User: The target is an archaeal protein of the ribosomal L7Ae/L30e/S12e/Gadd45 family, and the binder is a nanobody.

Target sequence: MEILIEIKKLIGSEKLIIGADRVLKYLKAGKIEKVILASNCNKDVFGEIEHFANFSEVKIEKLDIPNDELGTVCKKPFSVAVVGILK

Starting design: QVQLVETGGGLVQPGGSLRLSCTASGFTFSKQFMTWYRQAPGKQRELVAVISGSGNYRNYTDSVRGRFTISRDNTKNMVYLQMNSLKPEDTAVYYCNVLISDSWGQGTQVTVSS

The two are predicted to dock like this:
């Protein structure tokens, strides 16, 4: 439950990064503290995030909710498979 | 406008059970994560349970895990909290809410006392 509340508190702030491409960009720049994944996140996307996370102190948390429901938590009208939280 | 009406509270002895109900309106109920919070006297409101729009994801705070069950009926726009094995520490006003909302109803009082 803690991660859902954490996302809620950050909605609308610059610290909450929505989407795989954007999260990967910030992850490569060393700016990500935590990555949050929907249960049905694409396998290639997950592998790429894992690859870059191994070179930094990044927590990866995979939720038991699918991308359409993670989108709802983020207040987005679209599915969200990857969310990032900036340092 | 979001409206939330909690019912089913009352006085019960330790070890007893209560079922709380929440009637919701003013939003697309079936898509929203719904929650139960509680607030004991002199304490901050705390999250107790959460359920996804589909009902397939449910989670609980540690102090109630195994004793409380959140559920929903999307045909009736209702959320429920089944509370079993109640303890004096469960005494609080219970509120339902949409996860992403800060709008609150009146709540329903649950008192667990011998």
């Amino acid at each position: 439950m803690e991660i859902l509340i954490e996302i809620k508190k950050l909605i609308g702030s610059e610290k909450l990064i929505i989407g795989a491409d954007r999260v990967l960009k910030y992850l490569k720049a060393g700016k990500i503290e935590k990555v949050i994944l929907a249960s049905n996140c694409n396998k290639d996307v997950f592998g790429e995030i894992e690859h870059f996370a191994n070179f930094s102190e990044v927590k990866i948390e995979k939720l038991d909710i699918p991308n359409d429901e993670l989108g709802t938590v983020c207040k987005k009208p679209f599915s969200v498979a990857v969310v990032g939280i900036l340092k | 406008q979001v409206q939330l009406v909690e019912t089913g509270g009352g006085l019960v002895q330790p070890g007893g059970s209560l079922r709380l109900s929440c009637t919701a309106s003013g939003f697309t109920f079936s898509k929203q994560f719904m929650t139960w919070y509680r607030q004991a006297p002199g304490k901050q409101r705390e999250l107790v349970a959460v359920i996804s729009g589909s009902g397939n994801y449910r989670n609980y705070t540690d102090s109630v895990r195994g004793r409380f069950t959140i559920s929903r009926d999307n045909t009736k726009n209702m959320v429920y909290l089944q509370m079993n094995s109640l303890k004096p520490e469960d005494t609080a006003v219970y509120y339902c809410n949409v996860l992403i909302s800060d709008s609150w109803g009146q709540g329903t009082q649950v008192t667990v006392s011998s």

Where do they meet?

Expert: The target's site combines Leu4, Ile5, Lys8, Glu69, Thr72 and Val73 in helices with Met1, Asp64, Ile65 and Lys75 in loops, giving a hydrophobic patch bordered by charges. The binder starts with CDR1 Phe33 on that patch, framework Leu47 against target Met1 and Ile5, CDR2 reaching from target Met1 to Glu69, and CDR3 beside the two lysines.

Numbering is sequential along each chain and follows no antibody scheme. All structures and binding effects here are model predictions, so experiments might show something different.

User: What do L99F, I100V and S101D do in CDR3?

Expert: Predicted affinity increases, and this design becomes the reference, the best so far, on which further changes are made. Binder Leu99 rests on target Val73, whereas Phe99 lies against Leu4, Ile5 and Lys8, keeping the backbone hydrogen bond to Lys8. Binder Val100 retains the contact with target Lys75 and picks up Val73.

Hydrogen bonds from binder Ser101 to target Lys8 and binder Ser52 to target Glu69 are lost. Fuller hydrophobic coverage may outweigh them, though no single change can take the credit.

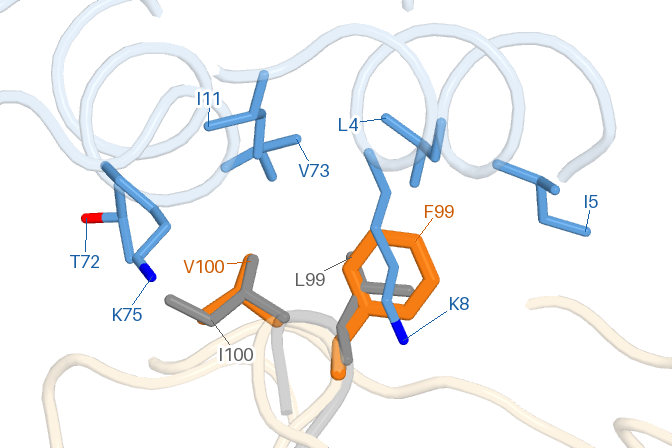
L99F and I100V, with old side chains in gray, new ones in orange, and target residues including Leu4, Ile5, Lys8, Val73 and Lys75 in blue. In every panel, a dashed line is a polar contact in that particular model; the description keeps to bonds found in a majority of the models.

User: What about N59D in CDR2?

Expert: It is predicted to be helpful and joins the reference. Binder Asn59 simply rests against target Met1, while Asp59 also hydrogen bonds to its backbone, as binder Tyr57 now does too. A carboxylate plausibly suits the hydrogen bond donors at the start of the target chain.

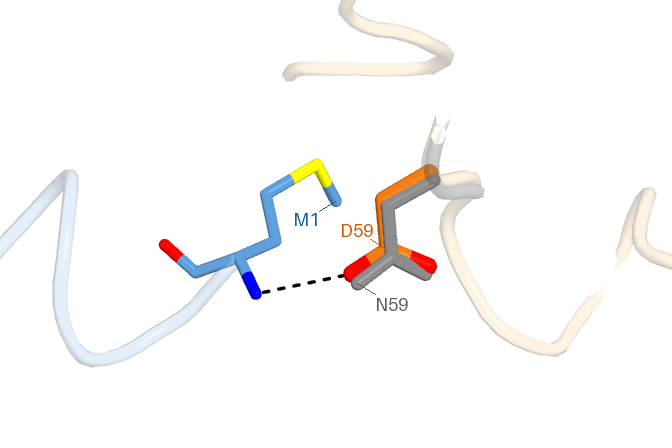
N59D beside target Met1.

User: And V50Y, S52H and D59Y together?

Expert: These CDR2 changes are predicted to be very damaging, so the reference stays. In it, binder Val50 and Asp59 meet target Met1, and binder Ser52 grazes target Glu69. The variant has no reliable placement, so crowding by three new rings is only a guess.

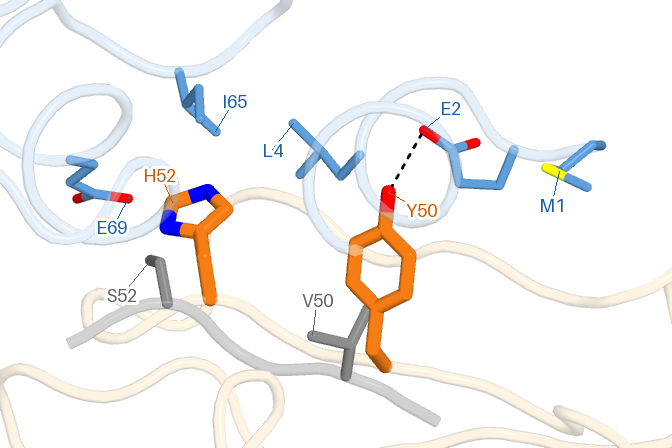
V50Y and S52H with target Met1, Glu2, Leu4, Ile65 and Glu69.

User: How do V50L, S54R and F99N fare?

Expert: Predicted affinity decreases sharply. The design gives up the binder's Phe99 ring on target Leu4 and Ile5, and its Ser54 hydroxyl at target Glu69. A small polar asparagine seems ill suited to a hydrophobic patch, but without a trustworthy pose the cause remains open.

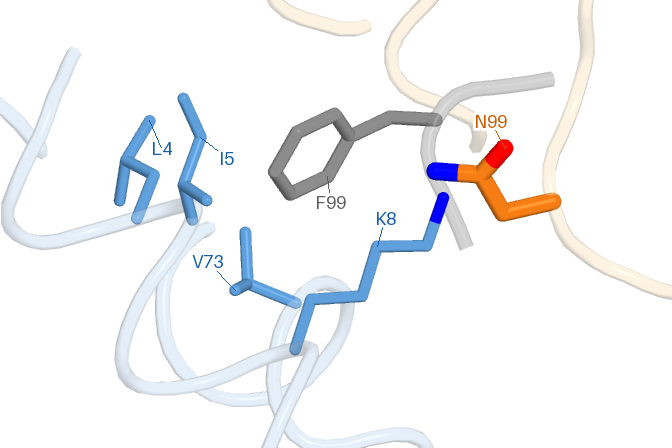
F99N laid onto the earlier design's pose, with target Leu4, Ile5, Lys8 and Val73.

User: What happens with S52Y and G53R?

Expert: The pair is predicted to destabilize the complex greatly. Binder Ser52 and Gly53 are small CDR2 residues that only brush target Glu69. Arginine might look like a partner for that acid, but no dependable binding arrangement emerges. The loop may not accommodate this much bulk.

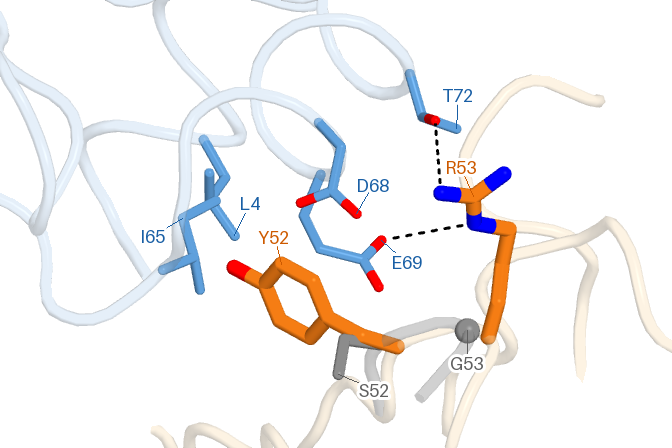
S52Y and G53R near target Ile65, Asp68, Glu69 and Thr72.

User: And S52T with F99L?

Expert: That is predicted to be very harmful. Binder Thr52 sits more closely against target Glu69 than serine does. Binder Leu99 keeps target Leu4 and the backbone bond to Lys8, but loses the packing against Ile5 and Lys8. Binder Tyr57 also loses its bond to target Met1 and its contact with Leu4. Thinner coverage of this helix is a plausible cause, although either change could contribute.

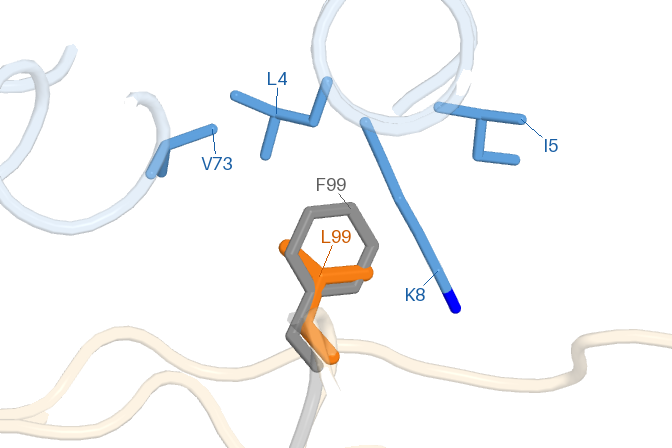
F99L with target Leu4, Ile5, Lys8 and Val73.

User: What do G53R, F99I and D102V give?

Expert: A large decrease in predicted affinity. The binder loses flexible Gly53, the Phe99 ring and the salt bridge from Asp102 to target Lys8 all at once. The modelled complex is too uncertain to show what replaces those features.

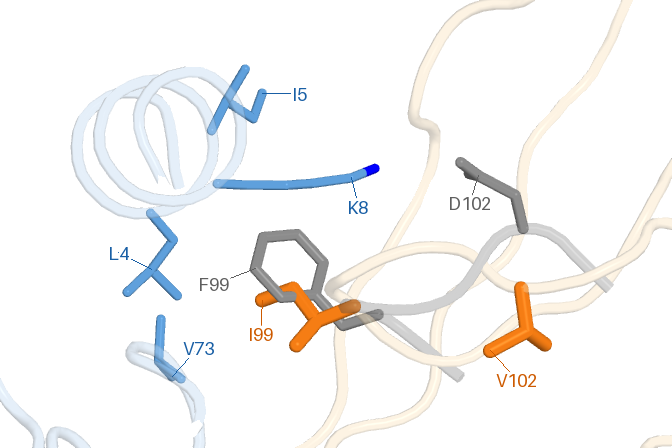
F99I and D102V with target Leu4, Ile5, Lys8 and Val73.

User: How about T28D and D102L?

Expert: They are predicted to be advantageous, and both enter the reference. Binder position 28, in CDR1, has no lasting target contact before or after. In CDR3, Leu102 gives up the aspartate's salt bridge and only skims target Lys8, while binder Asp101 gains a salt bridge to target Lys75. That pairing may suit the loop better, but the two changes' contributions are not separated.

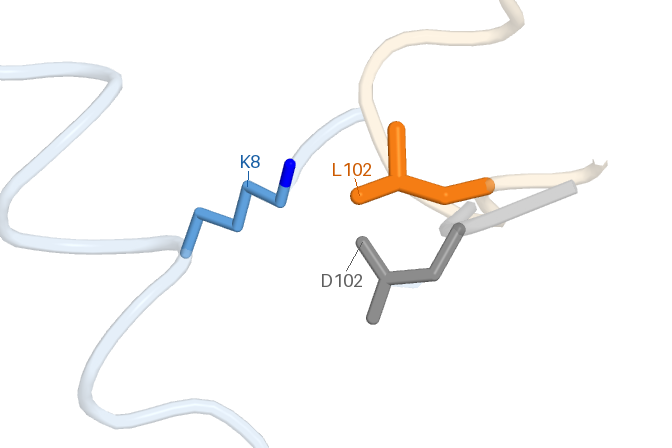
D102L beside target Lys8.

User: What does S52H do alone?

Expert: It is predicted to be highly damaging. Binder Ser52 hardly reaches target Glu69, yet with histidine the nanobody cannot be placed with confidence. Since the tyrosine and threonine designs also lose, I infer that this position needs a very small side chain, perhaps to preserve the shape of CDR2.

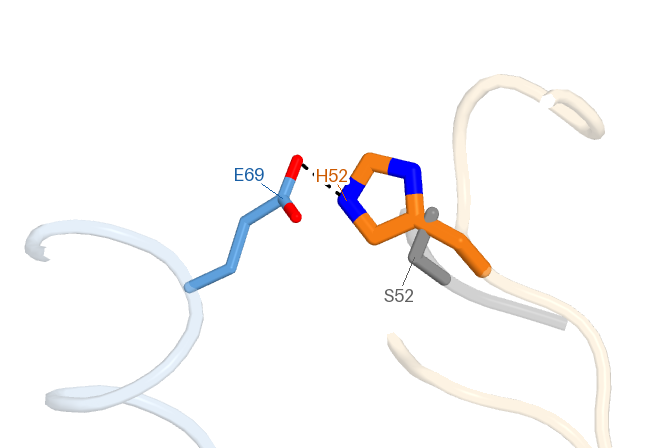
S52H beside target Glu69.

User: And G53Y with D59P?

Expert: Predicted affinity decreases. Unlike glycine, binder Tyr53 hydrogen bonds to target Asp68, makes a backbone bond to Glu69 and leans on Glu69 and Thr72. Binder Pro59 still touches target Met1, but the bonds to that backbone from binder positions 57 and 59 vanish. Binder Phe33 trades target Leu4 for Thr72, and binder Phe99 loses target Ile5. Gains at one edge apparently fail to repay losses at the other.

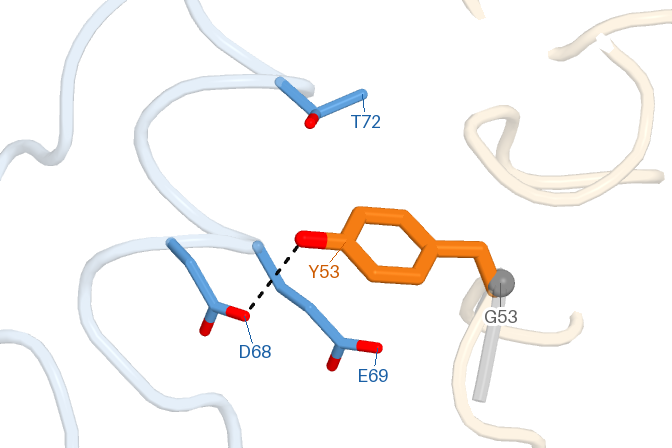
G53Y with target Asp68, Glu69 and Thr72.

User: What comes of D59N, F99L and D101S?

Expert: Restoring these starting residues is predicted to destabilize the complex severely. It removes the binder's carboxylates at target Met1 and Lys75, along with its ring on Leu4, Ile5 and Lys8. Those losses could add up, though there is no credible pose in which to check.

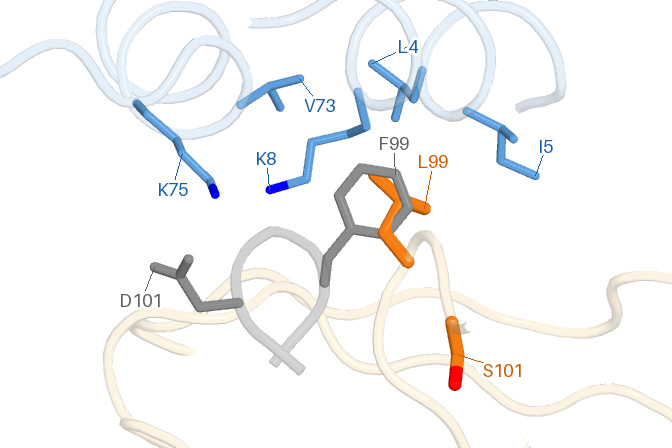
F99L and D101S with target Leu4, Ile5, Lys8, Val73 and Lys75.

User: How does G53K do by itself?

Expert: It is predicted to be strongly harmful. Binder Lys53 reaches beyond glycine to lie against target Glu69 and Thr72, hydrogen bonding to Thr72 but forming no salt bridge. Meanwhile, binder Phe33 gains target Thr72 and loses Leu4 and Ile65. As in the tyrosine design, a large side chain here seems to draw the binder off the hydrophobic patch.

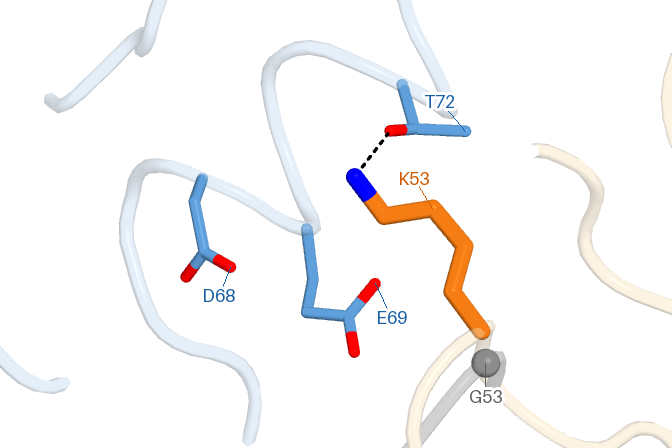
G53K with target Asp68, Glu69 and Thr72.

User: What about Q32G, D59N and D101S?

Expert: Predicted affinity decreases steeply, and the binding geometry is unresolved. Binder Gln32, in CDR1, only grazes target Thr72, whereas the two aspartates bond to target Met1 and Lys75. Losing both charges may be costly even with binder Phe99 present, and glycine could also loosen CDR1.

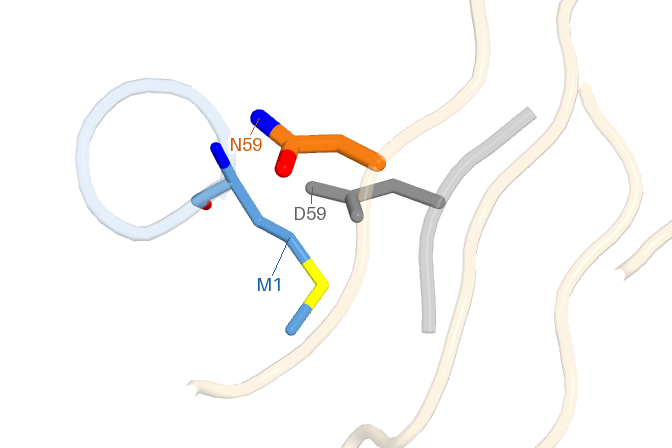
D59N beside target Met1.

User: And S54R with D59G?

Expert: This design is predicted to be damaging. Binder Arg54 replaces serine's side-chain hydrogen bond to target Glu69 with salt bridges to Asp68 and Glu69, keeping the backbone bond. However, binder Gly59 nearly loses touch with target Met1, and binder Asp62 comes close to the similarly charged target Glu2. These costs may exceed anything the arginine offers.

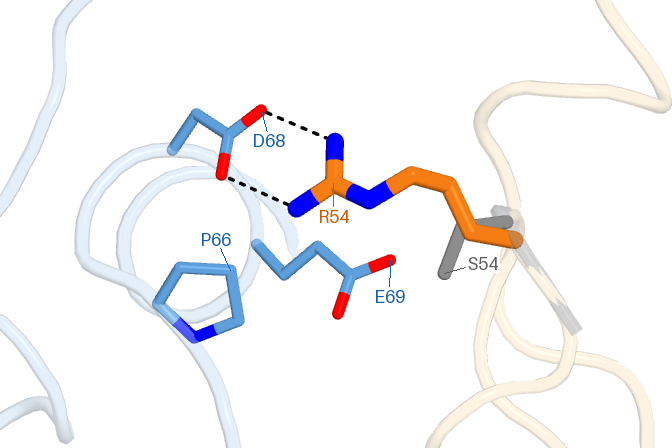
S54R with target Pro66, Asp68 and Glu69.

User: What do F33L and L102D do?

Expert: They are predicted to destabilize the complex substantially. Binder Leu33 touches the same target residues as phenylalanine: Leu4, Ile65, Glu69 and Val73. Binder Asp102 regains its salt bridge to target Lys8, and binder Lys31 and Gly53 add backbone bonds to target Thr72 and Glu69, respectively.

Against that, binder Asp101 loses its bridge to target Lys75, and binder Ser54 its side-chain bond to target Glu69. Either this exchange or poorer filling by leucine could be responsible.

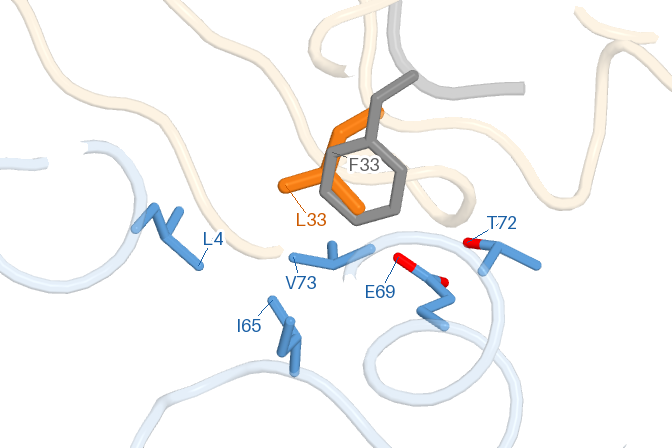
F33L with target Leu4, Ile65, Glu69, Thr72 and Val73.

User: And D101S alone?

Expert: It is predicted to be harmful. Binder Asp101 pairs with target Lys75, while Ser101 makes no persistent contact. Because the change is isolated, it supports a contribution from that salt bridge.

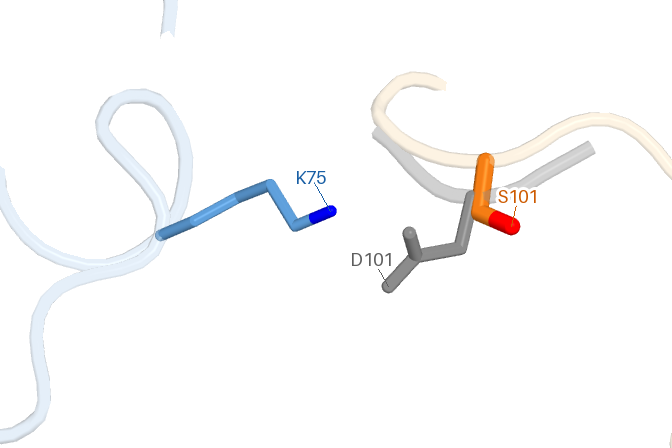
D101S beside target Lys75.

User: How does F99W fare?

Expert: Predicted affinity decreases greatly. Binder Trp99 keeps phenylalanine's contacts with target Leu4, Ile5 and Lys8 and adds Val73. But binder Val100 loses target Val73, binder Phe33 loses target Leu4, and binder Tyr57 loses its bond to target Met1. The larger ring seems to gain surface by displacing its neighbors.

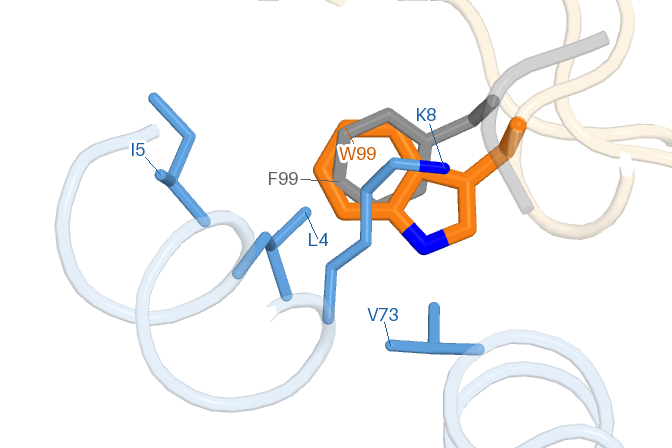
F99W with target Leu4, Ile5, Lys8 and Val73.

User: Which design is best overall?

Expert: The reference carrying T28D, N59D, L99F, I100V, S101D and D102L. Its predicted affinity is far above that of the start, and its interface is modelled with confidence.

Final design: QVQLVETGGGLVQPGGSLRLSCTASGFDFSKQFMTWYRQAPGKQRELVAVISGSGNYRDYTDSVRGRFTISRDNTKNMVYLQMNSLKPEDTAVYYCNVFVDLSWGQGTQVTVSS

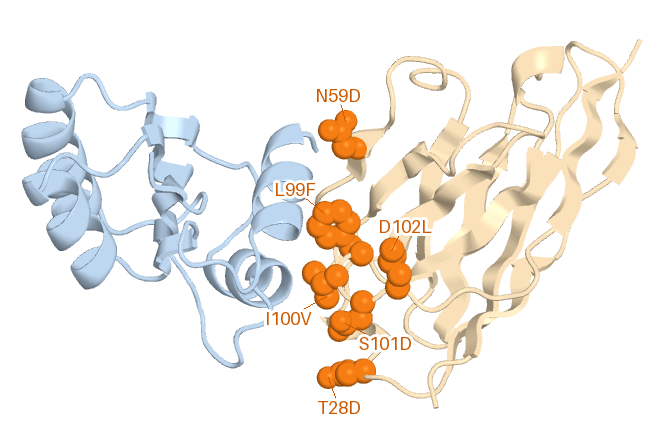
The whole final complex, with the target in pale blue, the binder in pale orange and side chains that differ from the start as orange spheres.

User: What does this target want from a binder?

Expert: The predictions favor a closely fitted hydrophobic center. Binder Phe33 and Phe99 together cover target Leu4, Ile5, Ile65 and Val73, supported by binder Leu47, Val50, Tyr57 and Val100. At position 99, phenylalanine appears to be the best size: tryptophan loses on its own, and smaller residues lose in combination with other changes.

Around that center, they favor binder Asp59 and Tyr57 bonding to the backbone of target Met1, binder Ser54 bonding to target Glu69, and binder Asp101 pairing with target Lys75. That last bridge appears with leucine at binder position 102 and is absent with aspartate there.

They disfavor enlarging binder Ser52 or Gly53 and removing the acids at binder positions 59 and 101. Extra contacts near target Asp68 and Thr72 bring no net predicted benefit in designs that also give up contacts with the hydrophobic patch or Met1.